The starting design is a nanobody set against a toxin from Hyphomonas, with all of its CDR loops touching the target.

Target: MNIDFSREAEADIAAINRNGIRLFGVQQAQKYATEMAEAFRFIAEYPLASPVRNELDRPVRVRLFGSHVILYEIREEVALILRIRHGHEDWSAD

Starting nanobody: QVQLVESGGGLVQAEGSLRLSCLVSGDTSNFYFMGWYRQAPGKQREFVARIVAGRFTDYADSVRGRFTISKDNSKKTLYLQMGSLQPEDTAVYYCRLYDDGEYWGQGTQVTVSS

In silico complex, binder last:
Amino acid sequence: MNIDFSREAEADIAAINRNGIRLFGVQQAQKYATEMAEAFRFIAEYPLASPVRNELDRPVRVRLFGSHVILYEIREEVALILRIRHGHEDWSAD
Amino acid sequence: QVQLVESGGGLVQAEGSLRLSCLVSGDTSNFYFMGWYRQAPGKQREFVARIVAGRFTDYADSVRGRFTISKDNSKKTLYLQMGSLQPEDTAVYYCRLYDDGEYWGQGTQVTVSS
């Protein structure tokens, strides 16, 4: 399935990578970006495998990678990446 | 402060090949959302290819299987390998980087003759 990105998702990706470089250095940020890319490949190959979350107004699917959550929906044979949000402080609060 | 400079365009015969380059200069280390767009005369700028998170690549359906996007982080350069070129690929090709906002190059002309 084709993937596309919202403007908000583009900004989320850029921010994650910038913060990763600043906080953990370039090598760790590259490793994390590889995990993100694998998550996009999984969504493209298996767009219906990720669970739907009914807390939202529409069927939004959720895919985890690292400490982040990819929110996407399927629109007319395209997997649209809506947001990439930080998990609920599971790596910073605990 | 960030500048993008495209090169490698030119005149080529149908079924020919070209390799475009986009050199990133200036004060940025975030090269994780880059892409190529093109604009033919009288048309809107359209998506061609993108590379996201360093390794995820995506293509417009019109170029899939003919074009390959890649980057060399050590040279700060994004590439577009264009094969099996057709007259409808004639356009100005633009490099795009998303970091704390959008950055665009000035473009490089690709002309494909029959």
């Amino acid at each position: 399935m084709n993937i596309d990105f919202s403007r908000e998702a583009e900004a989320d990706i850029a921010a994650i990578n910038r913060n990763g470089i600043r906080l953990f250095g370039v090598q760790q940020a590259q490793k994390y970006a590889t995990e993100m890319a694998e998550a996009f490949r999984f969504i493209a190959e298996y767009p219906l495998a990720s669970p739907v979350r009914n807390e939202l107004d529409r069927p939004v699917r959720v895919r985890l990678f690292g400490s982040h959550v990819i929110l996407y929906e399927i629109r007319e044979e395209v997997a649209l990446i809506l947001r990439i949000r930080h998990g609920h402080e599971d790596w910073s609060a605990d | 402060q960030v500048q993008l400079v495209e090169s490698g365009g030119g005149l080529v015969q149908a079924e020919g090949s070209l390799r475009l380059s986009c050199l990133v200069s200036g004060d940025t280390s975030n090269f994780y959302f880059m892409g190529w767009y093109r604009q033919a005369p009288g048309k809107q700028r359209e998506f061609v290819a993108r590379i996201v998170a360093g390794r995820f690549t995506d293509y417009a359906d019109s170029v899939r299987g003919r074009f390959t996007i890649s980057k060399d982080n050590s040279k700060k350069t994004l590439y577009l390998q264009m094969g099996s070129l057709q007259p409808e690929d004639t356009a100005v090709y633009y490099c795009r980087l998303y970091d704390d906002g959008e950055y665009w190059g000035q473009g490089t002309q690709v002309t494909v003759s029959s």

Residues are numbered sequentially along each chain, not by an antibody scheme. The nanobody's CDR2 lies across a largely nonpolar patch, formed by the target's Ile3 and Phe5 on a strand and its helical Ile13, Ala37 and Phe40. CDR1 reaches the helix bearing Glu10 and Asn17, while CDR3 makes salt bridges to that helix's Arg7, Glu10 and Arg18.

Every structure and binding effect here is a prediction, and none has been measured. Each design is built on the baseline, the best sequence up to that point, and compared with it.

## Design 1: R50Y+Y98I

With R50Y+Y98I, predicted binding is sharply reduced, and no reliable pose emerges. In the baseline, CDR2's Arg50 forms a salt bridge with the target's Asp4 and rests on Phe5, while CDR3's Tyr98 covers the target's Glu10, Ala11 and Ala14. Tyrosine cannot replace arginine's charge, which may matter, but either mutation could be responsible.

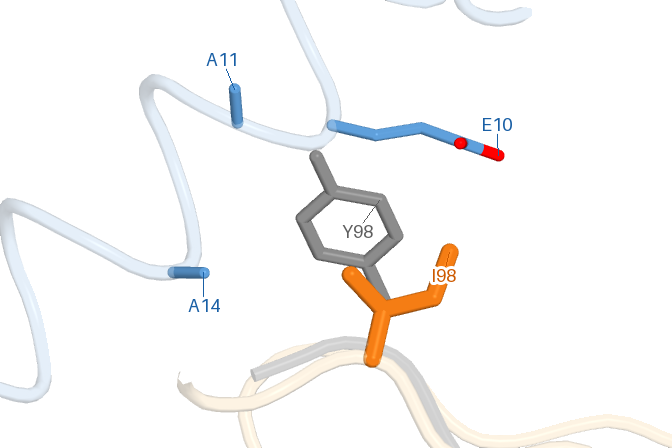
Y98I overlaid on the baseline pose by the target's Glu10, Ala11 and Ala14, with the old side chain gray, the new one orange and the target blue. These views use one predicted model apiece and draw its polar contacts as dashes; some don't hold up in repeat predictions, and the text doesn't count them.

## Design 2: Y32W+R55Y

Y32W+R55Y ranks about level with the baseline, which stays. In CDR1, Trp32 keeps tyrosine's packing against the target's Asn17 and Ala33 and adds Gln30. In CDR2, Tyr55 trades arginine's contacts with the target's Thr34 for Ala33, keeping its backbone hydrogen bond to Arg41. The binder's Ala53 slips off the target's Ala37. Gains and losses may simply cancel.

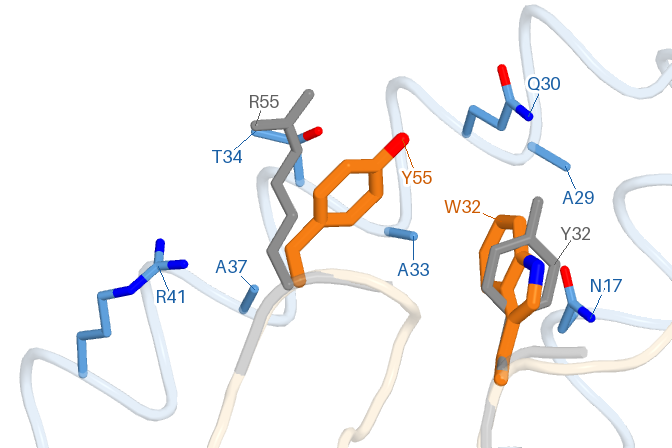
Y32W and R55Y near the target's Asn17, Gln30, Ala33, Thr34 and Arg41.

## Design 3: Y32D+F33R

The modelled interaction gets much weaker with Y32D+F33R, leaving the nanobody's placement uncertain. Both mutations swap a CDR1 ring for a charge. Phe33 normally nestles against the target's Phe5, Glu10 and Ile13, and although arginine might pair with the glutamate, it seems a poor match for the greasy neighbours.

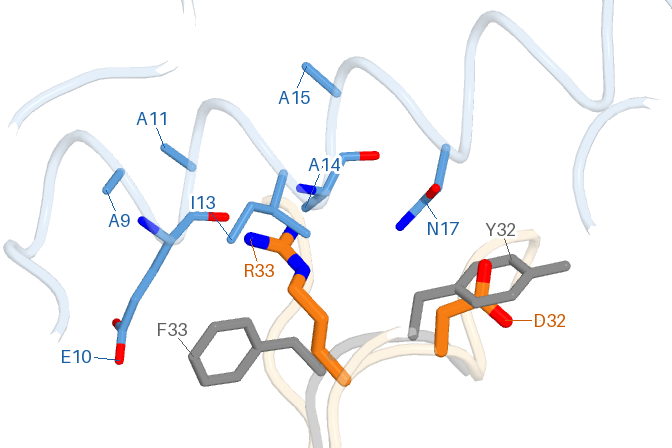
Y32D and F33R overlaid on the baseline pose, near the target's Glu10, Ile13 and Asn17.

## Design 4: F33R+Y98F

F33R+Y98F is predicted to bind far worse, and the complex cannot be modelled with confidence. At position 98 the binder loses only a hydroxyl, so suspicion falls on Arg33, shared with the previous design, though it is not tested alone.

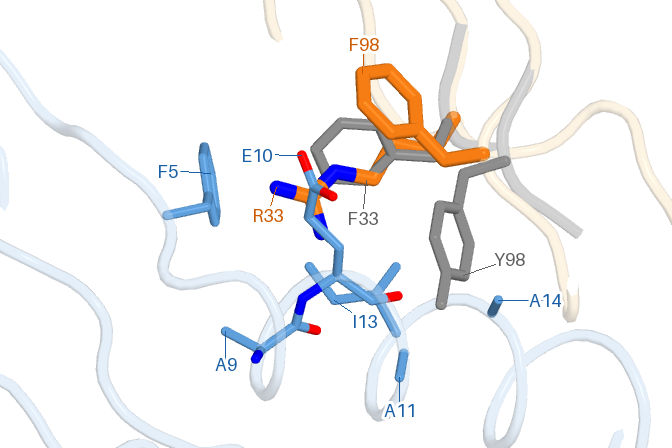
F33R and Y98F superimposed on the baseline pose, beside the target's Phe5, Glu10, Ile13 and Ala14.

## Design 5: F56W+Y98H

After F56W+Y98H, predicted binding is essentially unchanged, so neither is kept. In CDR2, Trp56 touches the same target residues as phenylalanine: Ile3, Phe5, Ala37, Phe40 and Arg41. His98 leaves the target's Ala14, reaches Arg7 and hydrogen-bonds to Glu10. Elsewhere the binder's Arg55 gains packing while Tyr32 and Ala53 lose some, suggesting a small rearrangement.

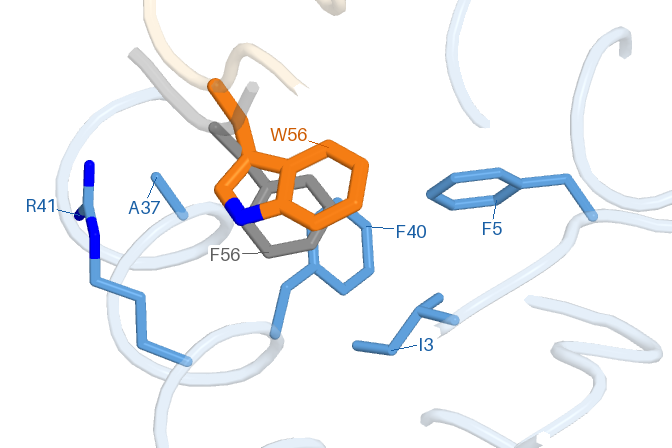
F56W among the target's Ile3, Phe5, Ala37, Phe40 and Arg41.

## Design 6: V52N+R96H

V52N+R96H ranks far lower and yields no trustworthy pose. CDR2's Val52 sits on the target's Phe5 and Ile13, where a polar amide would probably lack partners. CDR3's Arg96 lies near the like charge of the target's Arg7 but forms a salt bridge with Glu10, which a mostly neutral histidine is unlikely to preserve.

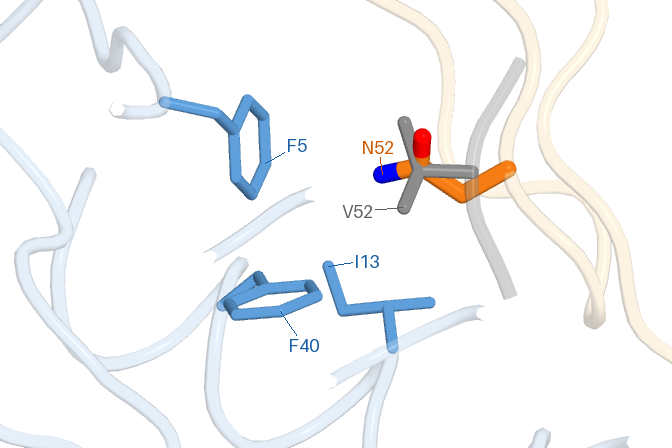
V52N laid onto the baseline pose, next to the target's Phe5, Ile13 and Phe40.

## Design 7: R55I+F56D

Predicted binding drops steeply with R55I+F56D, and the binding geometry is unresolved. Isoleucine cannot make Arg55's hydrogen bond to the target's Thr34. The likelier problem is Asp56, which puts a small, charged group where a ring covered the nonpolar patch.

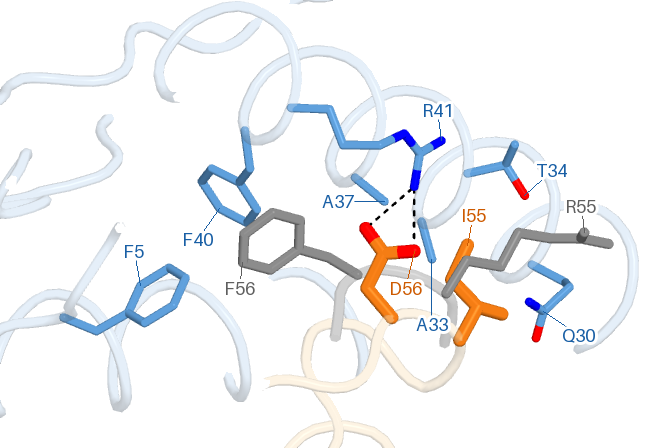
R55I and F56D with the target's Phe5, Thr34, Ala37, Phe40 and Arg41.

## Design 8: R50T

R50T alone makes the modelled interaction much weaker, with no dependable pose. Threonine is short and neutral, so it presumably gives up both the salt bridge to the target's Asp4 and the packing on Phe5. Losing Arg50 could therefore be enough to explain design 1.

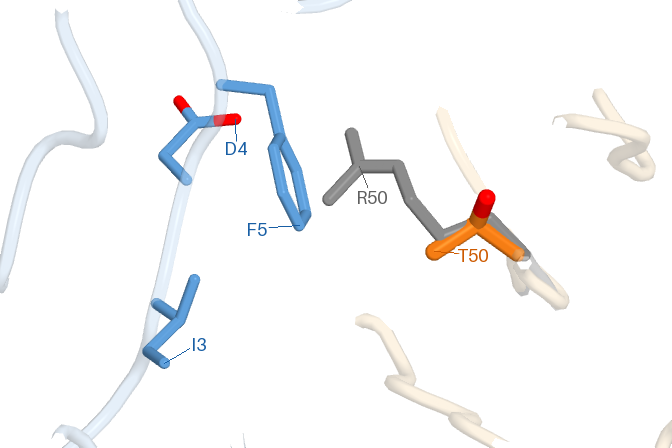
R50T overlaid on the baseline pose, by the target's Ile3, Asp4 and Phe5.

## Design 9: F33Y+G54A

F33Y+G54A is predicted to bind better and becomes the baseline. Tyr33 retains the ring's packing on the target's Phe5, Glu10 and Ile13, and its hydroxyl adds a hydrogen bond to Glu10. In CDR2, Gly54 had no lasting contact, whereas Ala54 fits against the target's Ala33 and Thr34 and makes a backbone-to-backbone hydrogen bond with Ala33. Either or both may supply the gain.

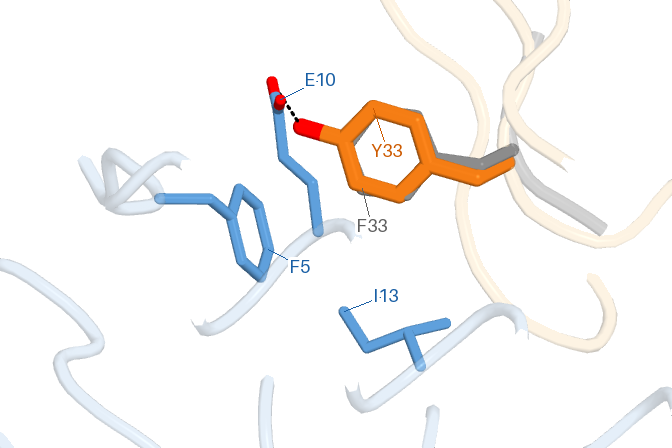
F33Y with the target's Phe5, Glu10 and Ile13.

## Design 10: N30G+R96N

With N30G+R96N the design ranks far lower, and its position on the target is unclear. CDR1's Asn30 had hydrogen-bonded to the backbone of the target's Ala14 and leaned on Arg18, which needs a side chain that glycine lacks. Asn96 removes the charge that paired with the target's Glu10, echoing design 6.

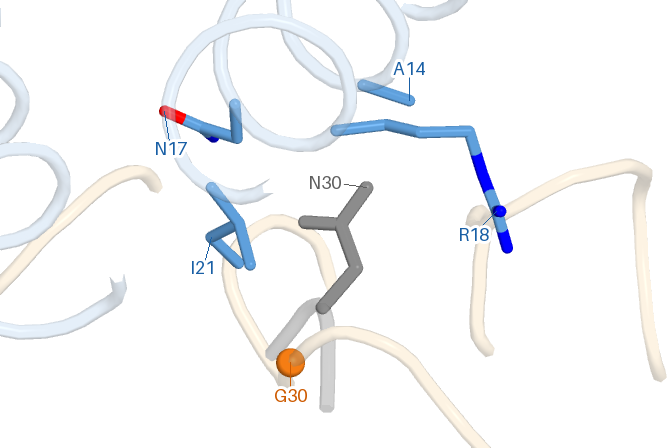
N30G near the target's Ala14, Asn17, Arg18 and Ile21.

## Design 11: F56I

Predicted binding is greatly reduced by F56I, and no convincing pose is found. Isoleucine is still hydrophobic, so greasiness alone appears insufficient. Spanning the target's Ile3, Ala37, Phe40 and Arg41 probably takes a broad, flat ring.

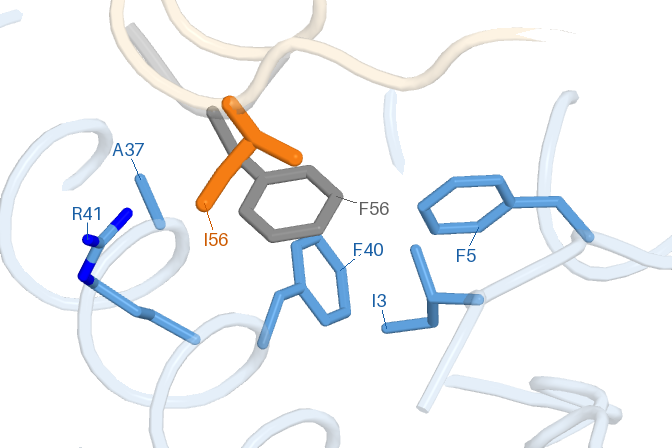
F56I surrounded by the target's Ile3, Phe5, Ala37, Phe40 and Arg41.

## Design 12: Y32F+Y33F

Y32F+Y33F weakens the modelled interaction. Both CDR1 rings lose their hydroxyls. Phe32 stays on the target's Asn17 but shifts from Ala33 to Gln30, and Phe33 keeps its packing without the hydrogen bond to the target's Glu10. That supports a role for the bond, although the shift may contribute too.

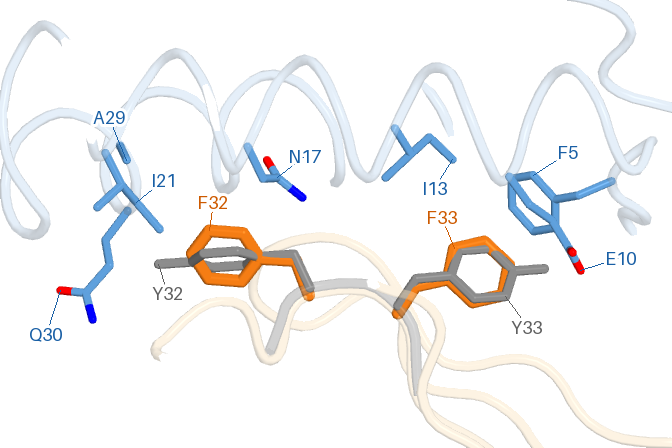
Y32F and Y33F beside the target's Phe5, Glu10, Ile13, Asn17 and Gln30.

## Design 13: N30G+F56W

N30G+F56W is predicted to bind much worse. Gly30 only grazes the target's Ile21, and Trp56 reaches Phe5 but loses Arg41. The binder's Val52 also comes off the target's Phe40, and Ala54 stops packing on Ala33 and Thr34. Tryptophan was tolerated in design 5, so its bulk may disturb CDR2 only in some settings, such as this one with Ala54 and Gly30.

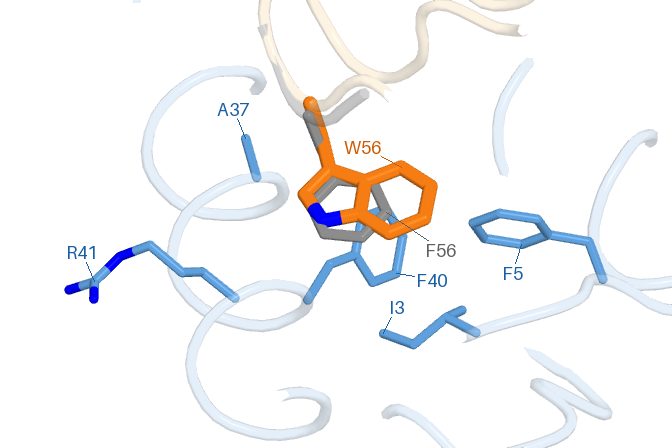
F56W against the target's Ile3, Phe5, Ala37, Phe40 and Arg41.

## Design 14: N30G+Y98V

Predicted binding is improved by N30G+Y98V, and both mutations carry forward. Gly30 makes no persistent contact, and Val98 touches only the target's Glu10, giving up Ala11 and Ala14. These lost contacts do not explain the gain. The result does suggest that the drops in designs 10 and 13 owe more to R96N and F56W, or to the combinations, than to glycine itself.

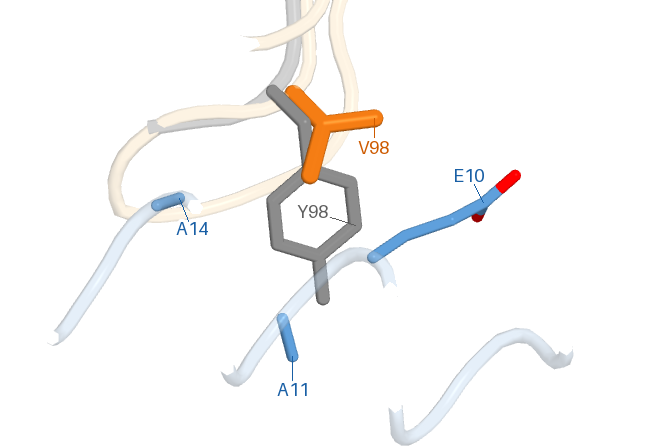
Y98V alongside the target's Glu10, Ala11 and Ala14.

## Design 15: R55N

The modelled interaction gets stronger with R55N, which joins the baseline. Arg55 was by now holding the target's Arg41 only through its backbone. Asn55 keeps that hydrogen bond and adds another from its side chain. Removing a positive charge beside a target arginine may help as well.

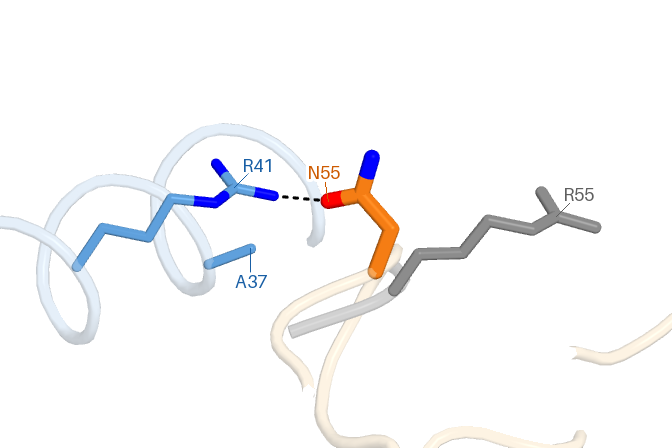
R55N next to the target's Ala37 and Arg41.

## Design 16: R50I+F56I

R50I+F56I ranks far lower, with no credible placement of the nanobody. Ile50 can supply neither arginine's salt bridge to the target's Asp4 nor its hydrogen bond to the Ile3 backbone. Ile56 removes the ring from the nonpolar patch, a change that was costly by itself in design 11.

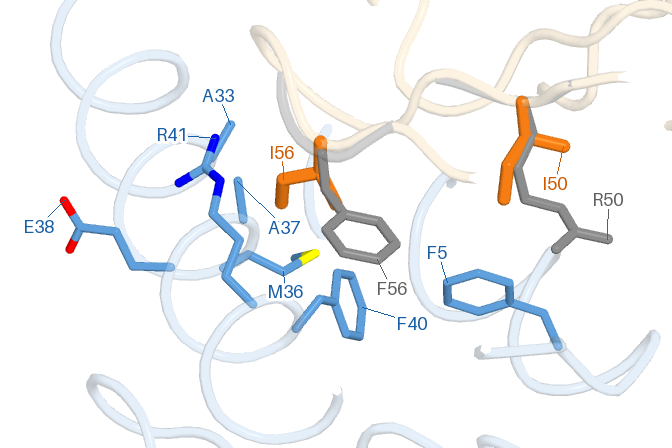
R50I and F56I superimposed on the baseline pose, near the target's Phe5, Ala37, Phe40 and Arg41.

## Design 17: D58N

D58N leaves predicted binding about the same and is not carried forward. CDR2's Asp58 only brushes the target's Asn2 and Ile3, while Asn58 hydrogen-bonds to the Ile3 backbone. At the edge of the interface, such a bond may do little more than replace one to water.

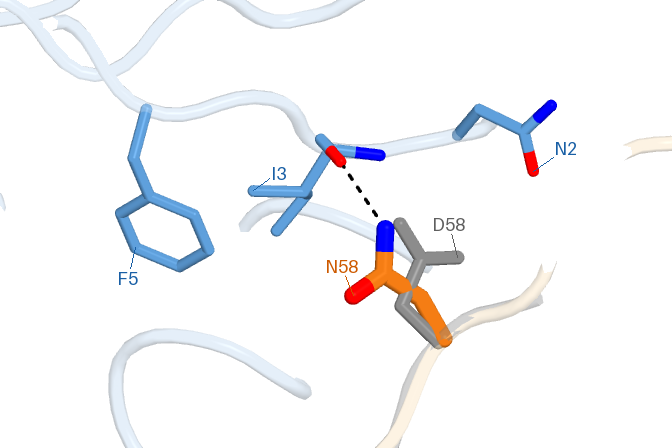
D58N by the target's Asn2, Ile3 and Phe5.

## Design 18: F56A+R96Y

With F56A+R96Y, predicted binding is heavily reduced and the pose becomes unreliable. Alanine's methyl would leave most of Phe56's site uncovered, and Tyr96 cannot form a salt bridge with the target's Glu10. Their separate costs are unknown.

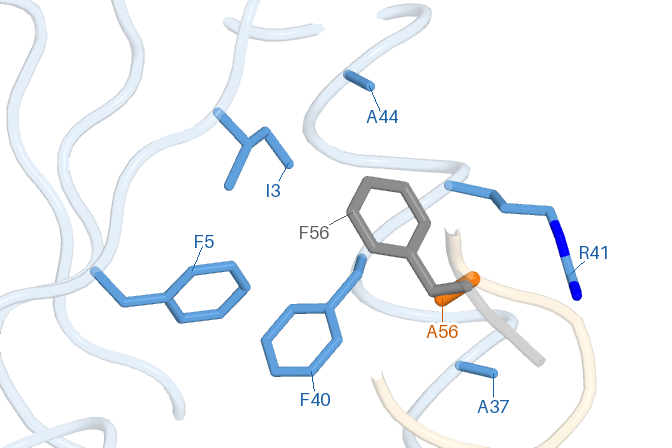
F56A laid onto the baseline pose, amid the target's Ile3, Phe5, Ala37, Phe40 and Arg41.

## Design 19: Y32F+Y33H

Y32F+Y33H is predicted to bind worse. Phe32 still packs but lacks the hydrogen bonds that Tyr32 makes in this baseline to the target's Asn17 and Gln30. The smaller His33 loses the target's Ile13 and the hydrogen bond to Glu10. The binder's Val52 also leaves Ile13, and the framework's Asp61 releases the target's Asn2. As in design 12, the tyrosine pair seems to suit this mixed polar and nonpolar surface.

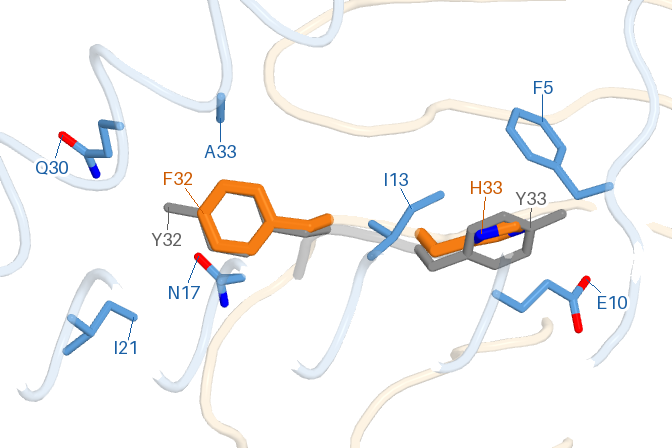
Y32F and Y33H with the target's Phe5, Glu10, Ile13, Asn17 and Gln30.

## The resulting nanobody

The best is design 15, carrying N30G+F33Y+G54A+R55N+Y98V. It ranks far higher than the start, and its interface is predicted with confidence.

Final sequence: QVQLVESGGGLVQAEGSLRLSCLVSGDTSGFYYMGWYRQAPGKQREFVARIVAANFTDYADSVRGRFTISKDNSKKTLYLQMGSLQPEDTAVYYCRLVDDGEYWGQGTQVTVSS

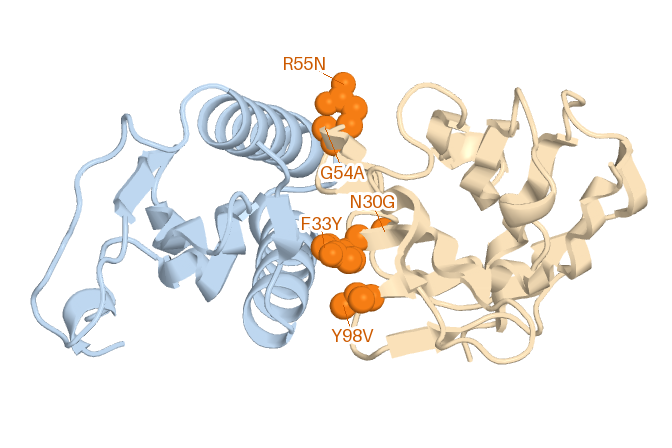
The whole final complex, with the target pale blue, the binder pale orange and side chains that differ from the start as orange spheres.

## What the target asks of a binder

The predictions favor an interface anchored by CDR2, with Phe56 on the target's nonpolar patch and Arg50 paired with its Asp4. Changing either alone was enough for a large predicted loss. Around them, the favored binder has a nonpolar Val52, a small Ala54 against the helix, and Asn55 hydrogen-bonding to the target's Arg41.

In CDR1, tyrosines at 32 and 33 combine packing with hydrogen bonds to the target's Asn17, Gln30 and Glu10. In CDR3, Arg96 looks worth keeping opposite the target's Glu10, though it was only changed alongside other residues. The binder's Asp99 and Glu102 pair with the target's Arg18 and Arg7 but were never varied. Positions 30, 58 and 98 appear more forgiving.

The predictions argue against shortening or neutralizing Arg50, replacing Phe56 with anything nonaromatic, and putting charged or small polar side chains on the nonpolar patch. Even tryptophan at 56 is a risk, and extra contacts alone do not guarantee better predicted binding.